The target is large ribosomal subunit protein uL22, from Bacteria candidate phyla.

Target sequence: MMVRAVKRFERMSPRKVKRMLDVIRGKGIVEARAILQFHHSRSKLPVLKTLNSAVANLKDRIGTVRVDDNDLFVKEAKVDPGPTMKRWRPGFRGTADMIKRRTCHITVVVDSYKPIEKKKGA

Starting nanobody, numbered sequentially along the chain: QLQLVESGGGLVQAGGSMRLSCAASGTVFADAMGWHRQAPGKQRELVAKIRGKKTYYDDSVKGRFTISRDNTKNTVYLQMNSLKVEDTAVYYCAAETDLYSLDFYWGQGTQVTVSS

The two are predicted to dock like this:
């Protein structure tokens, strides 16, 4: 059973987010969380939140069936560029400078190494 | 490759002190080192981290725990003072290599038990 979470319009560069996603792709969620918690860059925060949301969505879908976090892994982790927001700030000598604020969309898919059954025997 | 070996755990009375050590050995340098802990039935949580001269502490241990590192021995220490029963957990050493490799390593864990 694969379950996804998507965090759209995250105000962070897709490049910075991609580095974190590449590190956790294919890893168990216990390890992925520890890596993200330990890492010093702010780019980890939206990735960690998206991962936790994917795990929560999986647990909500399976209802009362218990799943060991050690059986869950990051099956897919990707970032897509979102809209670039244009902002103007005062520039040098009274000019206006355009600054670009990049956004991104983060997708995390969690799967289980073992089959997950909602009800035994049902 | 990097191997982490913890030492210093055991049983201690509440209010007591304990020092954990974690020696790193291998072919790569750990950019950051630190400690996580996991109590029974709980998620593994970051306790303290050191990277260069910067330190981080979980709010539950601030003022009681001190992390330090000896780069010449590639060893990180966790001085734990004023221990509480709530500090009972398996403590895991952790290390992260530099930005180019971004590898992450765990130690085997050492049990810390705080009795009342």
């Amino acid at each position: 059973m694969m379950v996804r979470a998507v965090k759209r319009f995250e105000r962070m560069s897709p490049r910075k987010v991609k580095r974190m996603l590449d590190v956790i792709r294919g890893k168990g969620i216990v390890e992925a969380r520890a890596i993200l918690q330990f890492h010093h860059s702010r780019s980890k925060l939206p990735v960690l939140k998206t991962l936790n949301s994917a795990v929560a969505n999986l647990k909500d879908r399976i209802g009362t069936v218990r799943v060991d976090d050690n059986d869950l892994f990051v099956k897919e982790a990707k970032v897509d560029p979102g809209p670039t927001m244009k902002r103007w700030r005062p520039g040098f000598r009274g000019t206006a400078d355009m600054i670009k604020r990049r956004t991104c969309h983060i997708t995390v898919v969690v799967d289980s190494y073992k089959p997950i059954e909602k009800k035994k025997g049902a | 490759q990097l191997q982490l070996v913890e030492s210093g755990g055991g049983l201690v009375q509440a209010g007591g002190s304990m020092r954990l050590s974690c020696a790193a050995s291998g072919t790569v340098f750990a950019d950051a080192m630190g400690w996580h802990r996991q109590a029974p039935g709980k998620q593994r949580e970051l306790v303290a981290k050191i990277r260069g001269k910067k330190t981080y502490y979980d709010d539950s241990v601030k003022g009681r725990f001190t992390i330090s590192r000896d780069n010449t021995k590639n060893t990180v220490y966790l001085q734990m003072n004023s221990l509480k029963v709530e500090d009972t957990a398996v403590y895991y050493c952790a290390a992260e290599t530099d930005l180019y490799s971004l590898d992450f390593y765990w130690g085997q864990g050492t049990q810390v038990t705080v009795s009342s």

All structures and outcomes here are a model's predictions, plausible but not confirmed by measurement.

Q: For round 1, assess whether F104N damages binding to the target.

A: It does; predicted binding suffers. In the binder's CDR3, F104 rests against I35 and F38 on a target helix. Asparagine is smaller and polar, probably a poor cover for this greasy patch, and the variant has no reliable placement on the target. The starting design remains the parent, on which the next mutation is made.

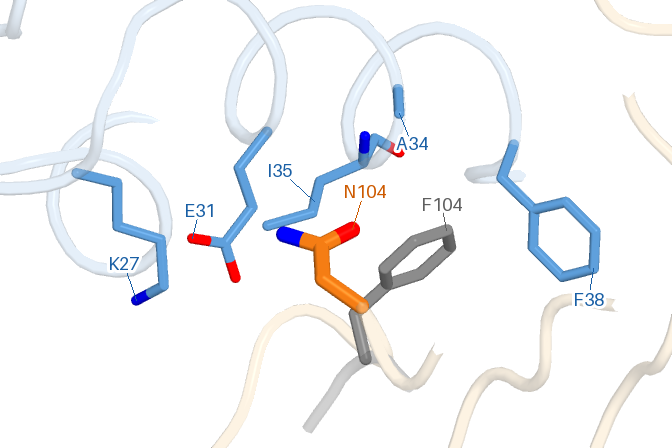
F104N overlaid on the parent's pose, with the old side chain gray, the new one orange and target residues, including I35 and F38, blue. In every panel, a dashed line is a polar contact in that particular model; only those that persist from model to model count as bonds in the text.

Q: May I ask whether F104W loosens the binder's hold on the target?

A: Yes, the modelled hold is reduced. Tryptophan is still aromatic, yet no convincing complex forms. Since asparagine also fails, the space beside target I35 and F38 seems to need phenylalanine's size as well as its hydrophobicity.

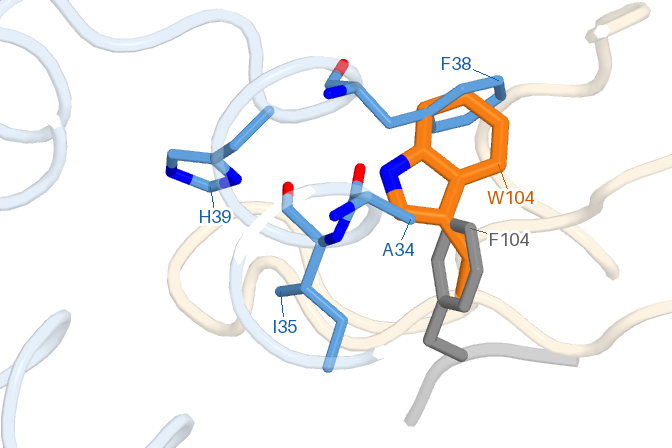
F104W overlaid on the parent's pose, beside target A34, I35, F38 and H39.

Q: I'm deciding whether to order the A95V variant. Does it bind better or worse than the parent?

A: Worse; binding is predicted to drop. A95 in CDR3 only grazes target F38, and with valine the binder's position becomes uncertain. The branched side chain may crowd its neighbours, though so faint a contact explains little.

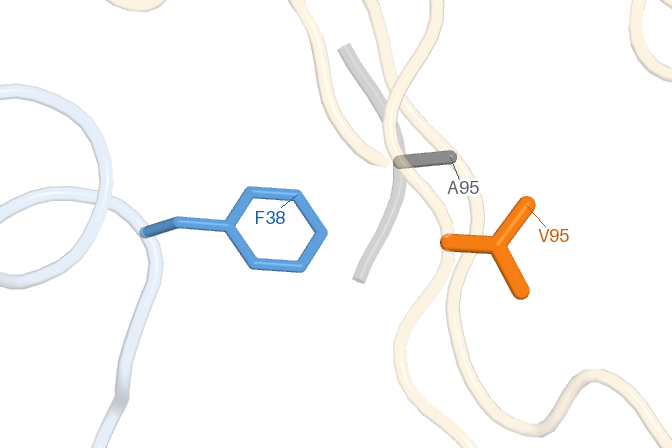
A95V beside target F38.

Q: What happens to affinity when G34Y is introduced into the binder?

A: Computed affinity falls. G34 in CDR1 lies just within reach of target F38, and the tyrosine variant finds no dependable fit. Having no side chain here may be what leaves room for the target's ring.

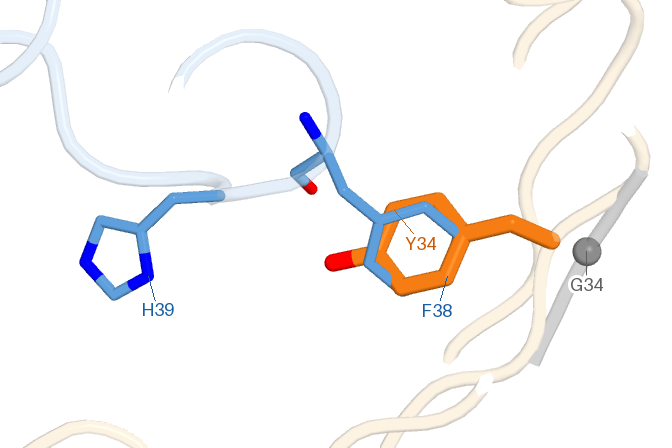
G34Y overlaid on the parent's pose, near target F38 and H39.

Q: Does Y100G improve binding to the target?

A: Yes, predicted binding improves greatly. Position 100 in CDR3 only brushes target R19, before and after, but the binder's nearby D98 gains a salt bridge to that arginine. Glycine's flexible backbone plausibly lets the loop bring the opposite charges together. Y100G is carried forward in the new parent.

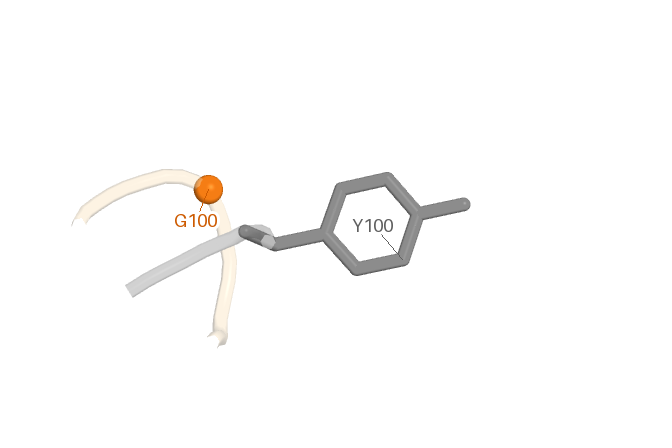
Y100G, with the old binder overlaid on the new pose and no target residue near enough to draw.

Q: True or false: with G100 in place, the F104N variant binds less tightly than the parent.

A: True, it is expected to bind far less tightly. As in round 1, removing the ring that meets target I35 and F38 leaves no credible complex. The salt bridge from binder D98 apparently cannot make up for this hydrophobic contact.

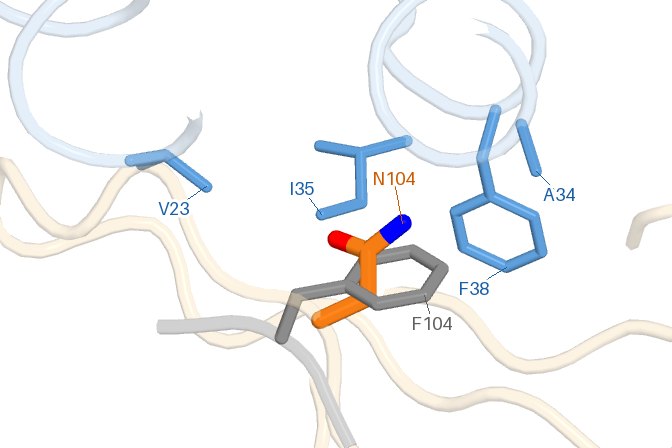
F104N overlaid on the parent's pose, with target V23, A34, I35 and F38.

Q: Assess whether T55P damages binding to the target.

A: It doesn't; modelled binding is about the same. Neither threonine nor proline at this CDR2 position keeps a lasting contact with the target, which may be why even a rigid residue is tolerated. The parent keeps T55.

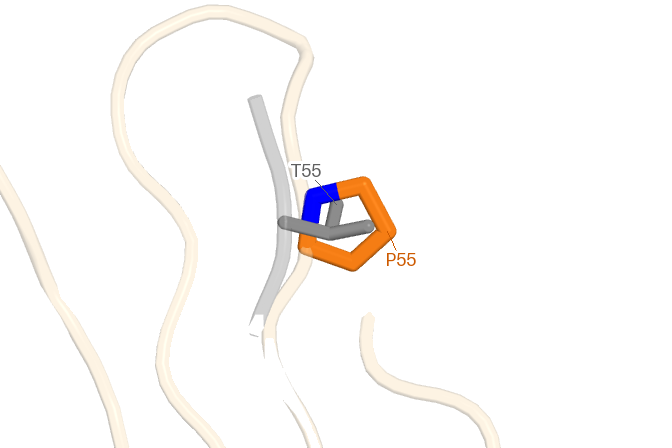
T55P, with no target residue near enough to draw.

Q: If you don't mind my asking, does E96N reduce how well the binder holds on?

A: Yes, the predicted hold is much reduced. E96 in CDR3 lies against target F38 and H39 and hydrogen-bonds to H39. Asparagine, shorter and uncharged, keeps only the F38 contact. The binder also loses the hydrogen bonds from its Q43 to target D69 and its R51 to target H40, along with the D98 salt bridge. Glutamate's reach to H39 may therefore steady the wider interface.

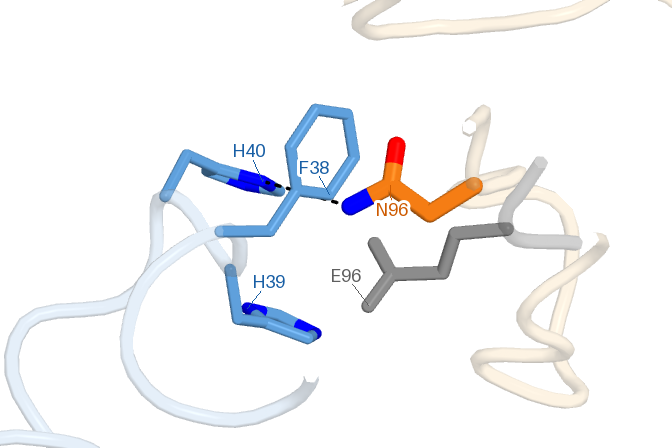
E96N beside target F38, H39 and H40.

Q: I'm considering ordering A94F. Does it bind better or worse than the parent?

A: Much worse; computed binding drops sharply. The small A94, at the base of CDR3, already touches target F38. With phenylalanine the binder has no settled position, probably because the added ring competes for the space that F38 occupies.

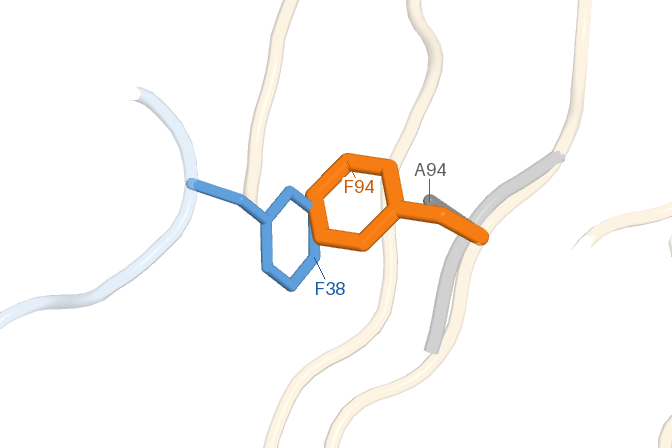
A94F overlaid on the parent's pose, next to target F38.

Q: What happens to affinity when K49F is introduced?

A: Predicted affinity falls steeply. K49 in CDR2 lies along target F38 and hydrogen-bonds to its backbone. Phenylalanine removes a possible repulsion from target K44, but its side chain cannot donate that bond, and no clear binding arrangement emerges. The bond seems to matter more than the nearby like charge.

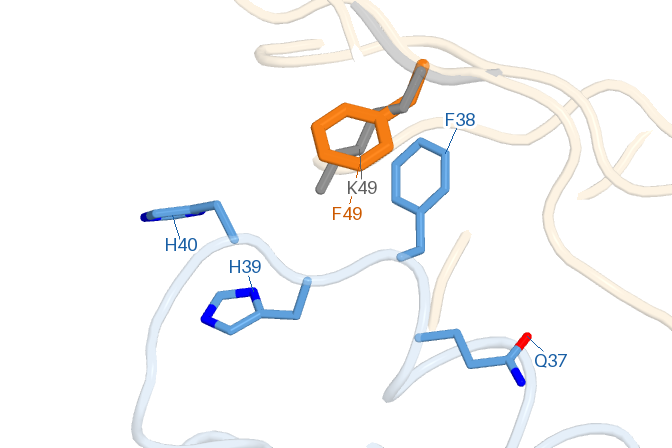
K49F overlaid on the parent's pose, with target Q37, F38, H39 and H40.

Q: Does G100D improve binding to the target?

A: No, it makes modelled binding far worse. Despite its opposite charge, aspartate only skims target R19, as glycine does. The binder's L99 gains a backbone hydrogen bond to R19 and a contact with target H40, but its D98 loses the salt bridge. That bridge is absent with both tyrosine and aspartate at 100, suggesting that it depends on glycine's freedom to bend.

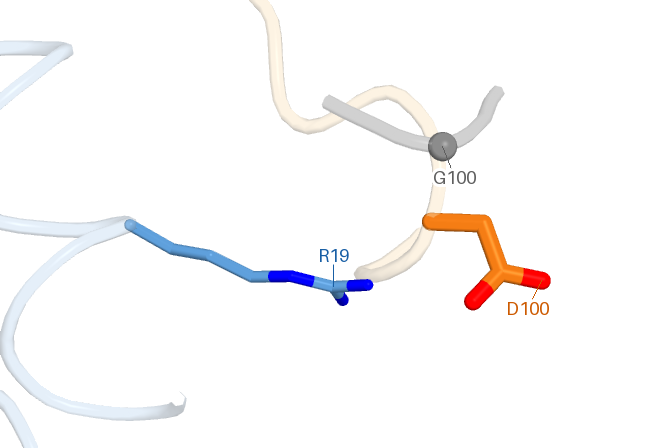
G100D near target R19.

Q: True or false: the G34W variant binds less tightly than the parent.

A: True, it is predicted to bind much less tightly. The largest side chain replaces a glycine that scarcely meets target F38, and the binder can no longer be placed reliably. As with tyrosine, this part of CDR1 appears to lack room for a ring.

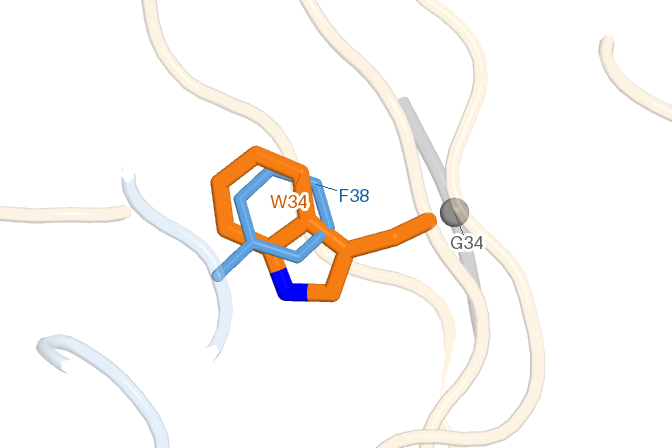
G34W overlaid on the parent's pose, beside target F38.

Q: Assess whether L102N damages binding to the target.

A: It does; computed binding suffers badly. L102 in CDR3 nestles against target R19 and V23, both in a helix, and H39 in a loop. Asparagine is similar in size but yields no trustworthy complex, likely because its amide is costly to bury against valine and the carbon stem of arginine.

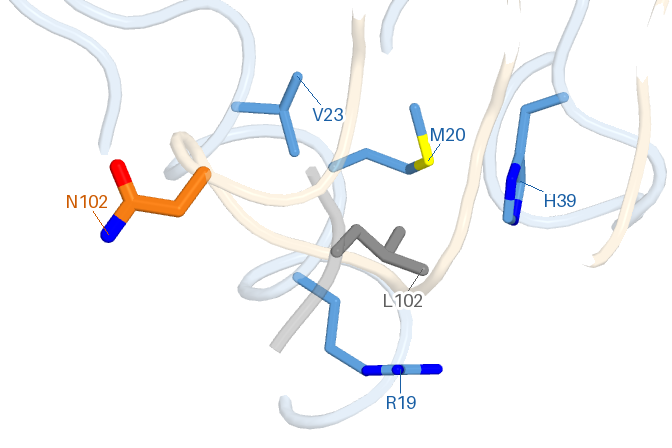
L102N overlaid on the parent's pose, with target R19, M20, V23 and H39.

Q: May I ask whether L102I weakens the binder's hold?

A: No, the predicted hold becomes firmer. Isoleucine meets the same target residues as leucine, R19, V23 and H39, so the contacts alone don't explain the gain. Its branch sits closer to the backbone and may fit the patch more snugly. L102I joins Y100G in the parent.

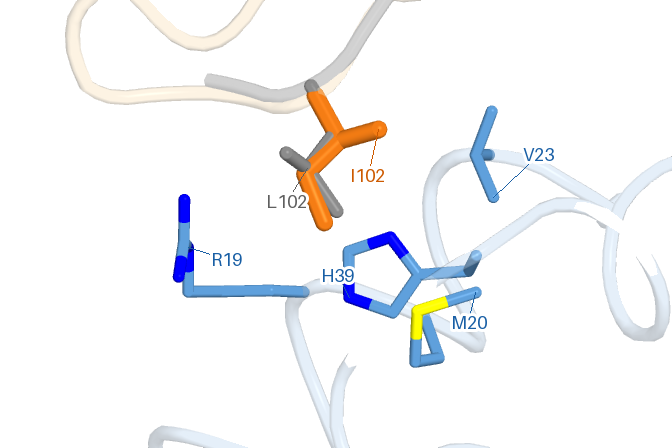
L102I among target R19, M20, V23 and H39.

Q: I'm weighing an order for K49L. Does it bind better or worse than the parent?

A: Far worse; binding is expected to drop heavily. Leucine offers a greasy surface to target F38 but lacks the amine with which lysine bonds to that residue's backbone, and the binder's placement becomes doubtful. Together with K49F, this suggests that hydrophobic contact alone is not enough here.

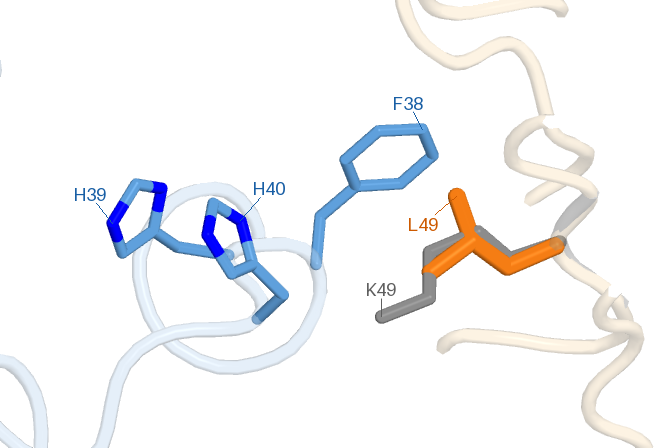
K49L overlaid on the parent's pose, near target F38, H39 and H40.

Q: What happens to affinity when R51Y is introduced?

A: Modelled affinity falls. R51 in CDR2 both leans on target H40 and hydrogen-bonds to it, while tyrosine keeps the contact without the bond. Elsewhere, binder Q43 gains contact with target V30 and binder K49 bonds to the backbone of target H39, but binder R44 leaves target A34. The gains apparently fail to repay the losses.

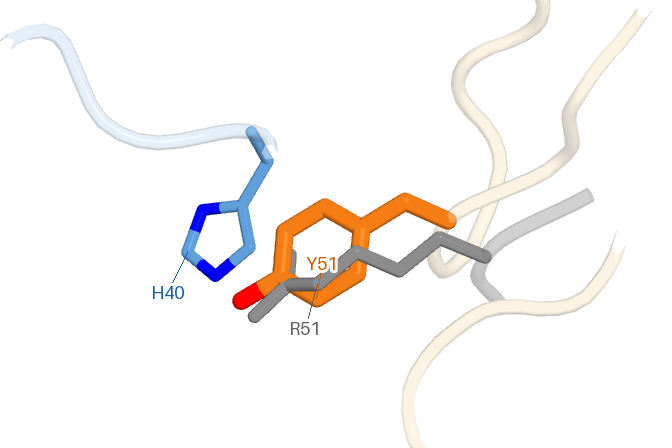
R51Y beside target H40.

Q: Does I102D improve binding to the target?

A: No, it makes predicted binding much worse. Aspartate could in principle pair with target R19, but it gives up isoleucine's nonpolar contact with R19, V23 and H39, and no well-defined complex results. As with asparagine, a polar group seems ill suited to this patch.

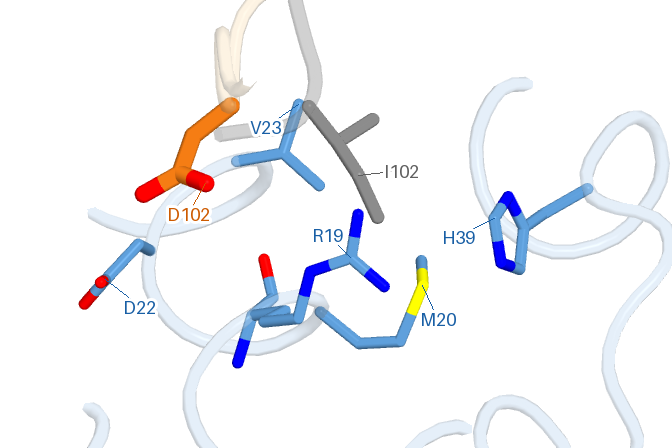
I102D overlaid on the parent's pose, with target R19, M20, D22, V23 and H39.

Q: True or false: the A32M variant binds less tightly than the parent.

A: True, it is computed to bind less tightly. A32 in CDR1 touches target F38, and methionine reaches target H40 as well. Binder Q43 picks up target V30 and binder K49 bonds to the backbone of target Q37, while binder R44 loses target A34. The longer side chain may nudge the binder into a poorer seat despite the added contacts.

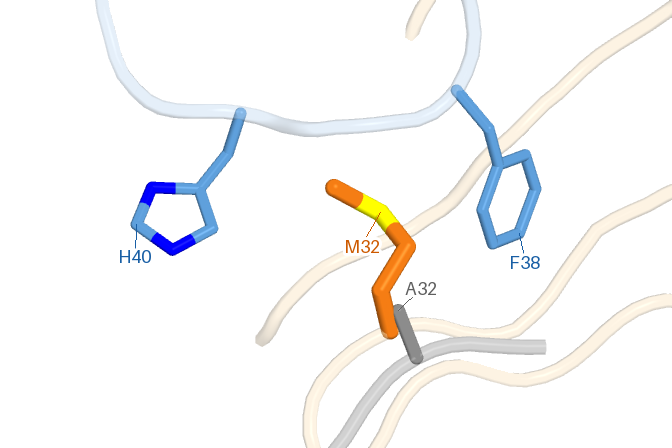
A32M beside target F38 and H40.

The best design overall carries Y100G and L102I. It is predicted to bind far better than the starting nanobody, and its interface is modelled with confidence.

Final sequence: QLQLVESGGGLVQAGGSMRLSCAASGTVFADAMGWHRQAPGKQRELVAKIRGKKTYYDDSVKGRFTISRDNTKNTVYLQMNSLKVEDTAVYYCAAETDLGSIDFYWGQGTQVTVSS

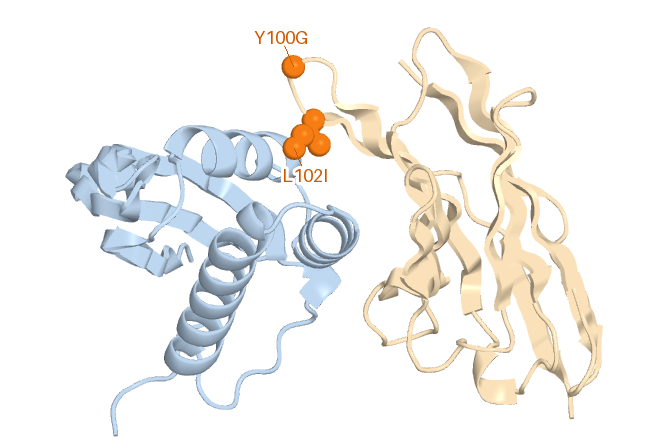
The whole final complex, with the target pale blue, the binder pale orange and the Y100G and L102I sites as orange spheres.

The predictions favor a binder that surrounds target F38, here with A32, H36, L46, K49, A94, E96 and F104. Near that ring, they prefer small residues at binder positions 32, 34, 94 and 95, and phenylalanine at 104, which also covers target I35. The patch formed by target R19, V23 and H39 calls for an aliphatic side chain at 102, with isoleucine ahead of leucine.

Around this core, they favor polar side chains that reach their partners: binder K49 to the backbone of target F38, R51 to target H40, E96 to target H39, and D98 to target R19, apparently helped by glycine at 100. The framework adds hydrogen bonds from H36 to the backbone of target A34, Q43 to target R33 and D69, and W106 to target E31. The predictions argue against adding bulk around F38, putting polar residues at 102 or 104, and trading the hydrogen-bonding side chains at 49, 51 and 96 for greasier or shorter ones.